Tuning a minibinder against a HIT domain-containing protein

The starting design is a 63-residue helical minibinder that lays its second helix across the target, a HIT domain-containing protein. Every structure here, and every gain, loss or tie, is a computational estimate and not a measurement.

Target sequence: MDEWRSDRIGSALRGENPTVMARLPGAFAVIGDVQWLPGYCVLLVDREGVGSLTDLEPDERLQYLASMATLGGAVESACRTTDGGFRRLNFEILGNTDEFLHAHVWPRYDWEPAERVTKPVWLYPAEFWTLPSLRLGPQHDRLRSMITTELVRRGAAAVSH

Starting binder sequence: MTIEEILAKFEDLEAQLKEAMDSGDQSATRRTRLEREELAAEVFKTYVPGLTKEEYERVKKYI

Here is the predicted structure of the unmutated complex.
Amino acid sequence: MDEWRSDRIGSALRGENPTVMARLPGAFAVIGDVQWLPGYCVLLVDREGVGSLTDLEPDERLQYLASMATLGGAVESACRTTDGGFRRLNFEILGNTDEFLHAHVWPRYDWEPAERVTKPVWLYPAEFWTLPSLRLGPQHDRLRSMITTELVRRGAAAVSH
Amino acid sequence: MTIEEILAKFEDLEAQLKEAMDSGDQSATRRTRLEREELAAEVFKTYVPGLTKEEYERVKKYI
Repeated sequence: MDEWRSDRIGSALRGENPTVMARLPGAFAVIGDVQWLPGYCVLLVDREGVGSLTDLEPDERLQYLASMATLGGAVESACRTTDGGFRRLNFEILGNTDEFLHAHVWPRYDWEPAERVTKPVWLYPAEFWTLPSLRLGPQHDRLRSMITTELVRRGAAAVSH
Repeated sequence: MTIEEILAKFEDLEAQLKEAMDSGDQSATRRTRLEREELAAEVFKTYVPGLTKEEYERVKKYI
């Protein structure tokens, strides 16, 4: 039963979201559901009822952005260590489909196909979100653990599962 | 594409993947895996609806 998939923030608050790696100020750092770009992570806001960045008070939105930068640093450090093709991060705050505040942290790599590497991640086939071979699985545990270690080094509170 | 062309493309990607893995080329391995999944997505979306049951059985291990 994957009830946390339909209740990402609530399950994180209850300690029932298995993707949470660590808590940051105002946020949960979670490993992404798909890993075709290894190290994909999401920063969830840590409370219900926040739909967009500008729903936060000004100090809180700066705190969220700072936590997003911390997650980015951790992801980049881990991905550079494990893959010499690491190119850069893409950060995206959207919220059109899942209407709670969350930020995507996409590692991008020089080995991506030429027609993709200079384009937004969202131009990859929509089927990539559902292909079983691209889902988060045990084969990603090492990278997840490395990202978690980097988050802790940067002041995050690790969450055990 | 015909079913034979589809299967030939998957076989070629599997051969490329084996070669990349055997040579220890991590970037080629990751790229070739991603290209295989791009082909799988295209085949599932564009070609599977038009395949016979027998043809589908031949390709399903890749998608």

Early in that helix, binder R30 forms a salt bridge with target D83, while binder S27, R30 and R31 gather around target W111. In the middle, binder L34 nestles among target W36, P113, Y124 and F128. Further along, binder E37, E38 and A41 also meet target F128, and binder K45 reaches target E127. Each candidate is made from, and compared with, the best design so far, called the baseline.

1. Q: What does R30N do? A: Predicted affinity is about the same, so the baseline stays. The shorter asparagine trades the salt bridge with target D83 for a hydrogen bond and still touches target W111. Binder S27 gains hydrogen bonds to target D83 and G85, while binder Q26 loses its bond to target T82, so gains and losses may cancel.

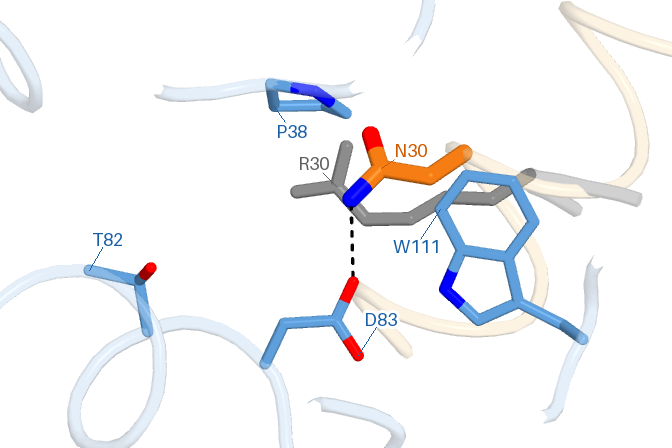
R30N beside target P38, T82, D83 and W111, with the old side chain gray, the new one orange and target residues blue. In every panel, a dashed line is a polar contact in that particular model; the text follows the consensus of the predictions, so the two can differ.

2. Q: How do E37R and A41E fare together? A: The modelled interface deteriorates. In the baseline, binder E37 hydrogen-bonds to target S133, and binder A41 sits against target P125 and F128. The candidate cannot be placed reliably. Reversing one charge or adding another beside nonpolar rings could be responsible, but the effects cannot be separated.

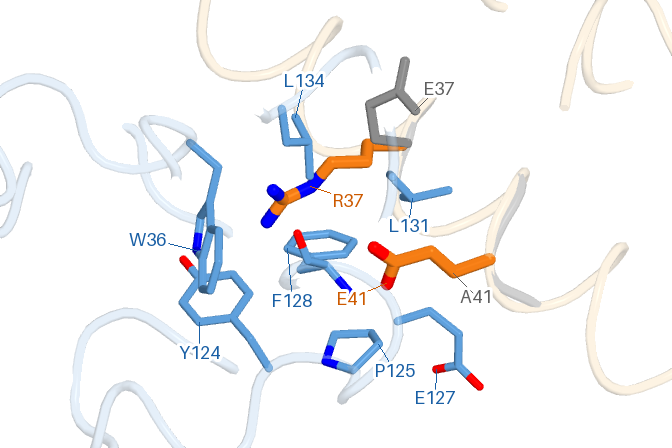
E37R and A41E, laid onto the earlier design's pose, with target W36, Y124, P125, E127, F128, L131 and L134.

3. Q: What about L34F, in the middle of the interface? A: Predicted affinity is lower, and the binding arrangement becomes uncertain. Leucine is already surrounded by target W36, P113, Y124 and F128, so a larger, stiffer ring may not fit, however hydrophobic it is.

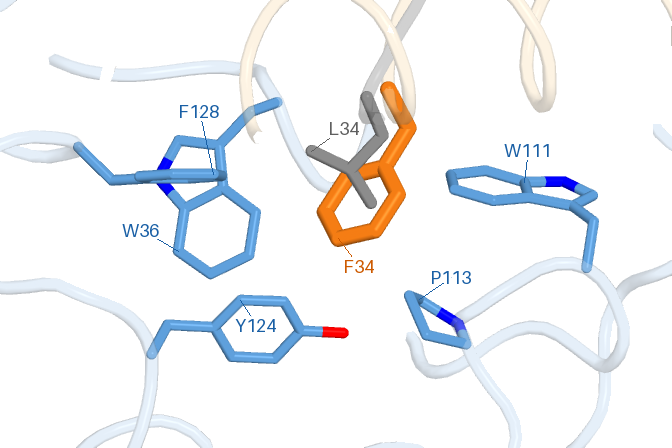
L34F among target W36, W111, P113, Y124 and F128.

4. Q: What happens with E38F, one turn along? A: The modelled interface improves, and this becomes the baseline. Glutamate has a salt bridge with target R116 but also lies near the negative target E115. Phenylalanine rests against target P113, R116, Y124, P125 and F128. Broader packing and relief from repulsion probably outweigh the lost salt bridge.

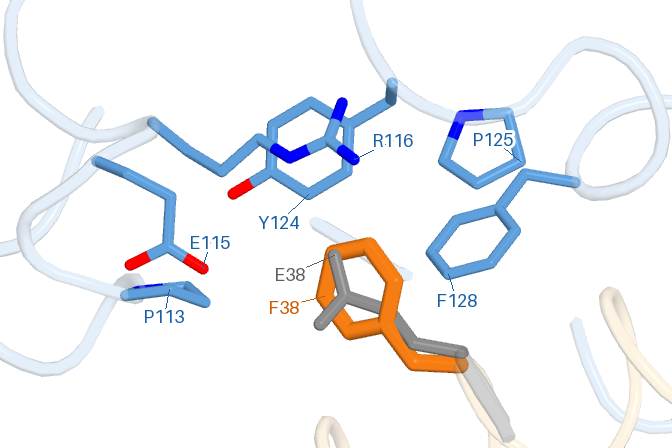
E38F with target P113, E115, R116, Y124, P125 and F128.

5. Q: How does F38Y compare? A: It gives lower predicted affinity and no dependable placement. Tyrosine adds only a hydroxyl, which may lack room or a hydrogen-bond partner among the target prolines and aromatic rings that surround the phenylalanine.

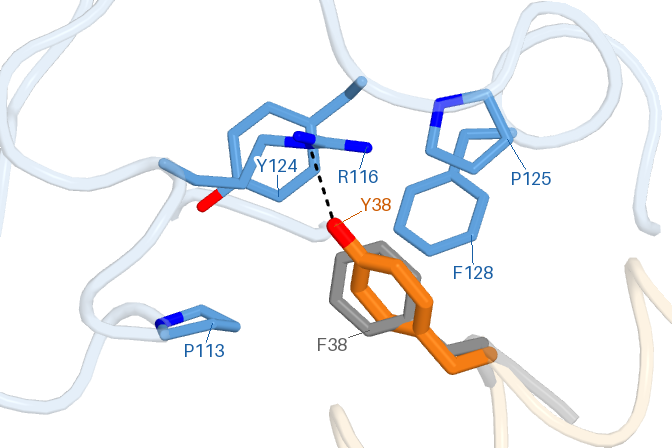
F38Y with target P113, R116, Y124, P125 and F128.

6. Q: What comes of pairing R30I with A41Y? A: Predicted affinity is far lower, and the binder's position is unresolved. Isoleucine cannot keep arginine's salt bridge with target D83, and tyrosine may crowd target P125 and F128 where alanine fits. Either mutation, or both, could be at fault.

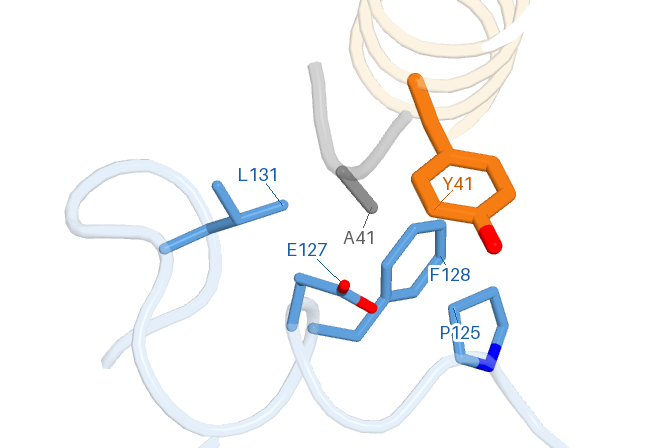
A41Y near target P125, E127, F128 and L131.

7. Q: And R30N with I63L? A: The modelled interface improves greatly, and both mutations join the baseline. Binder N30 again swaps the salt bridge for a hydrogen bond to target D83, and binder S27 bonds to target D83 and G85. At the binder's tail, I63 only grazes target L131 and P132, whereas L63 hydrogen-bonds through its backbone to target S133. The earlier tie for R30N hints that the tail matters, but that was on another baseline, so credit goes to the pair.

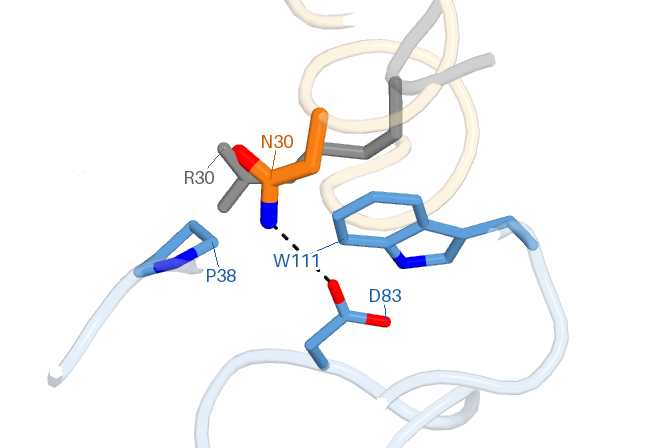
R30N with target P38, D83 and W111.

8. Q: What do F44L and K45R do, late in the second helix? A: Predicted affinity is lower. Arginine turns lysine's contact with target E127 into a salt bridge, while leucine keeps phenylalanine's contact with target L131 but not E127. The binder's tail also loses its hydrogen bonds to target S133, which may cost more than the salt bridge returns.

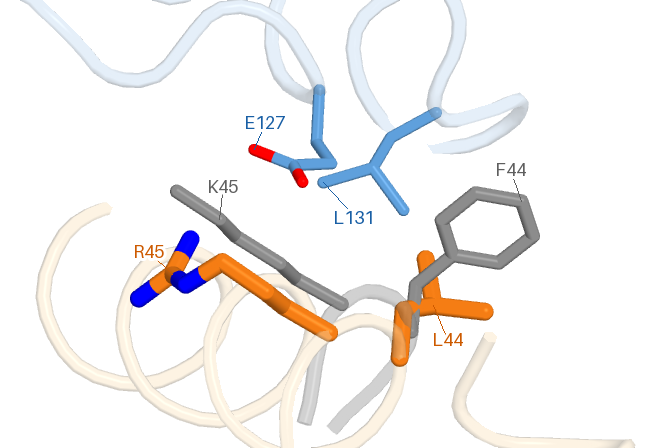
F44L and K45R beside target E127 and L131.

9. Q: How does N30M fare? A: The modelled interface deteriorates. Methionine still touches target W111 but gives up target P38 and the hydrogen bond to target D83, and binder S27 loses its hydrogen bonds too. Asparagine's short polar side chain seems to support a network that methionine cannot.

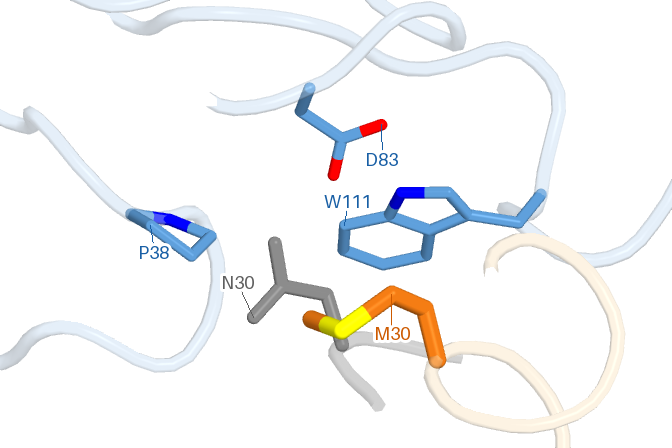
N30M with target P38, D83 and W111.

10. Q: What does L63Q do at the binder's last residue? A: Predicted affinity is much lower. The backbone bonds to target S133 vanish, and glutamine finds no lasting partner. Binder A41, F44 and K45 also lose contacts. Since glutamine has the same backbone, leucine's side chain probably helps hold the tail in position.

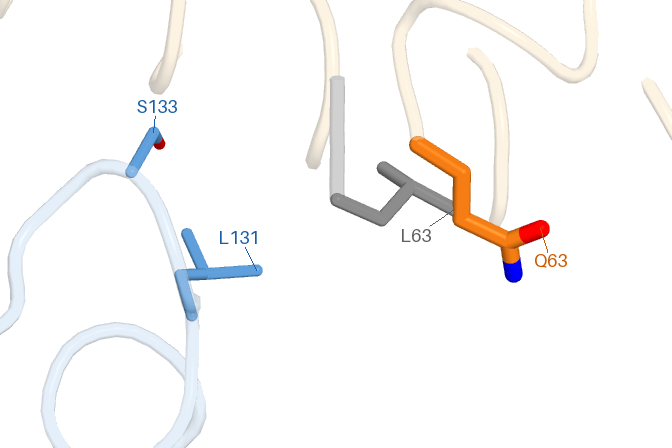
L63Q near target L131 and S133.

11. Q: What about S27M with A41E? A: The modelled interface deteriorates sharply, leaving no trustworthy pose. Methionine cannot reproduce serine's hydrogen bonds to target D83 and G85, and glutamate brings a charge to where alanine meets target F128. Both candidates containing A41E fare poorly, though neither isolates it.

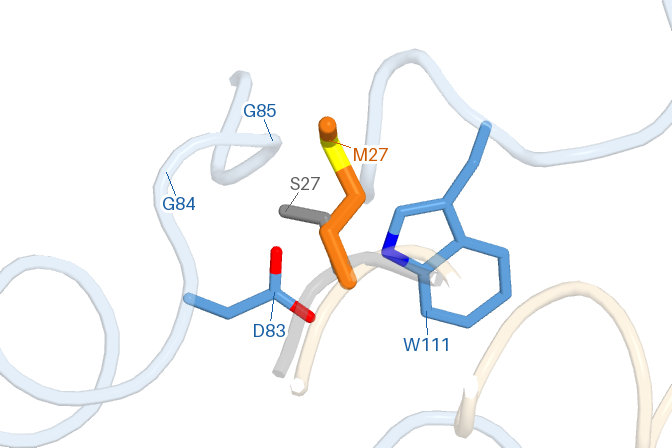
S27M with target D83, G84, G85 and W111.

12. Q: What happens with E37G? A: Predicted affinity is far higher, making this the baseline. Glutamate leans on target F128 and L134, which glycine hardly reaches, and binder R33 now meets target Q139. Glycine usually destabilizes a helix, and the contacts do not fully explain the gain. Removing a charged side chain from a tight, largely nonpolar spot may let the helix settle.

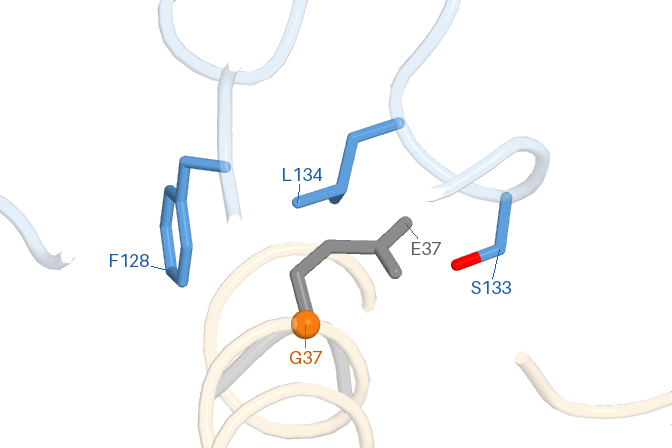
E37G beside target F128, S133 and L134.

13. Q: How does A40F fare, one turn further on? A: The modelled interface deteriorates badly. Alanine just skims target L131 and S133. Phenylalanine presses against L131, but binder K45 leaves target E127 and binder L63 loses a hydrogen bond to target S133. The ring may wedge this end of the interface apart.

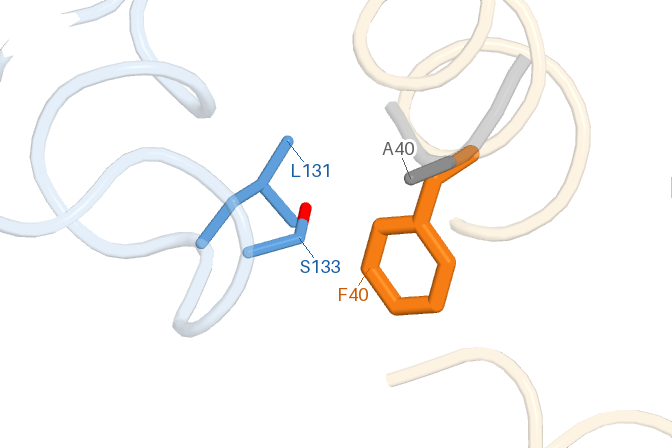
A40F near target L131 and S133.

14. Q: What does G37K do? A: Predicted affinity is lower. Unlike glycine, lysine engages target W36, F128, S133 and L134, with hydrogen bonds to target L131 and S133. Binder R33 shifts from target Q139 to L134. The added contacts may not repay the cost of accommodating a long, charged side chain.

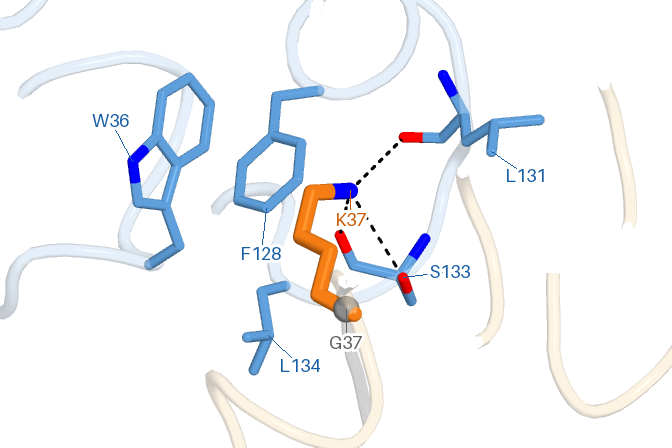
G37K among target W36, F128, L131, S133 and L134.

15. Q: What about Y62F, in the third helix? A: Predicted affinity is essentially unchanged, and the baseline keeps tyrosine. Either ring only brushes target S133, so the hydroxyl appears to add little.

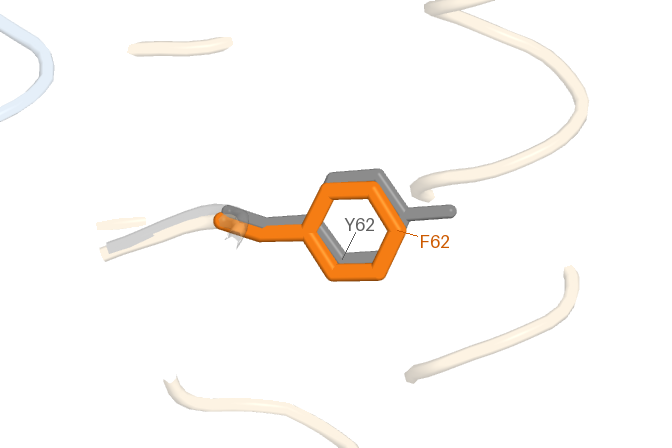
Y62F, with no target residue close enough to be drawn.

16. Q: And Y62W? A: The modelled interface holds steady, and the mutation is not kept. Tryptophan has the same faint contact with target S133, suggesting that this peripheral position accepts aromatic rings of different sizes.

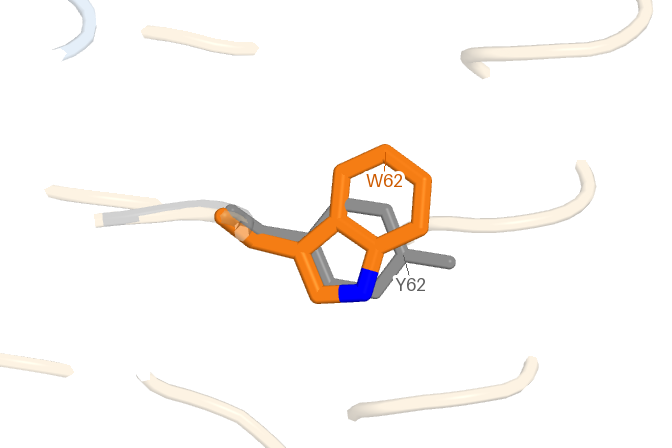
Y62W, with no target residue near enough to show.

17. Q: What does F44L do alone? A: Predicted affinity stays about level, so the baseline stands. Leucine preserves phenylalanine's contacts with target E127 and L131, and binder A40 also meets L131. This points to K45R, or the pairing, as the trouble in candidate 8, although the baseline has since changed.

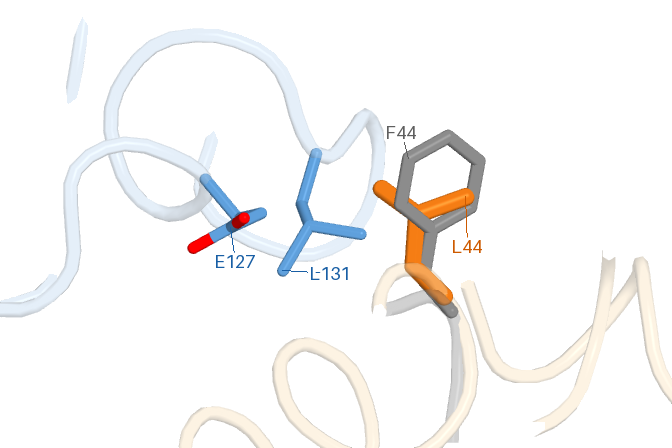
F44L beside target E127 and L131.

18. Q: How do S27D and F44H fare together? A: The modelled interface deteriorates. Aspartate touches target W111 but loses serine's hydrogen bonds and sets a negative charge beside target D83. Histidine keeps the contact with target L131 but not E127. Repulsion is a plausible cause, though neither mutation is tested alone.

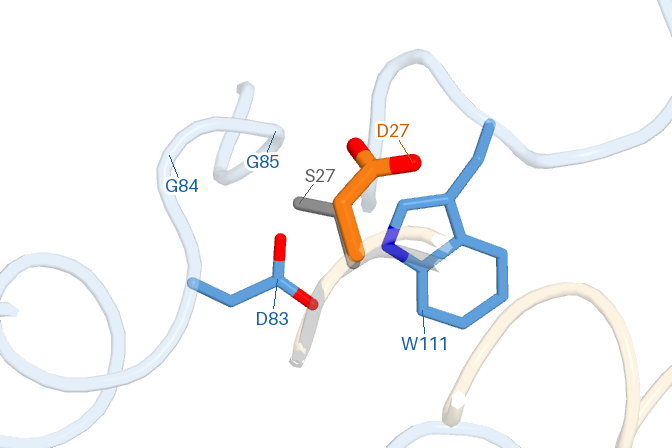
S27D with target D83, G84, G85 and W111.

19. Q: What happens with G37Y? A: Predicted affinity is lower. Tyrosine reaches further than glycine, lying against target W36, F128 and L134, but binder L34 loses target W36 and binder R33 loses target Q139. As with lysine, filling this space seems to disturb the neighbors.

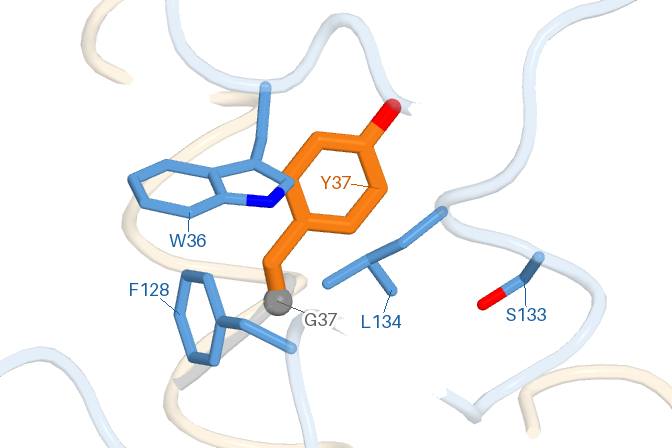
G37Y among target W36, F128, S133 and L134.

The best design overall is candidate 12, which carries R30N, E37G, E38F and I63L. Its predicted affinity is far higher than the starting design's, and its interface is modelled with confidence.

Final binder sequence: MTIEEILAKFEDLEAQLKEAMDSGDQSATNRTRLERGFLAAEVFKTYVPGLTKEEYERVKKYL

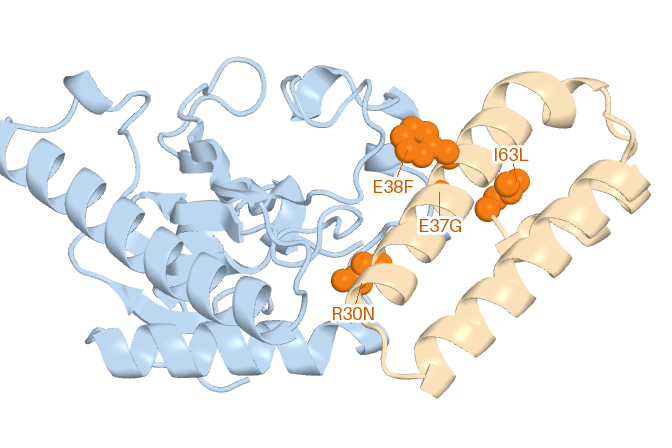
The whole final complex, with the target pale blue, the binder pale orange and side chains that differ from the start as orange spheres.

For this target, the predictions favor a helix with a hydrophobic center and hydrogen bonds at either end of the interface. Binder L34 and F38 carry the center, against the patch around target Y124 and F128. The fit looks particular, since phenylalanine at 34 and tyrosine at 38 both lower predicted affinity. At one end, small polar S27 and N30 on the binder bond to target D83. At the other, binder L63 presents its backbone to target S133, which glutamine there fails to do.

The predictions also favor leaving room, with glycine at binder position 37, alanine at 40 and, on the evidence of paired mutations only, alanine at 41. Binder position 44 accepts phenylalanine or leucine against target E127 and L131, with lysine retained at 45, and position 62 tolerates each aromatic tried. They argue against negative charges near target D83 or E115, and against bulky side chains that gain contacts at their neighbors' expense.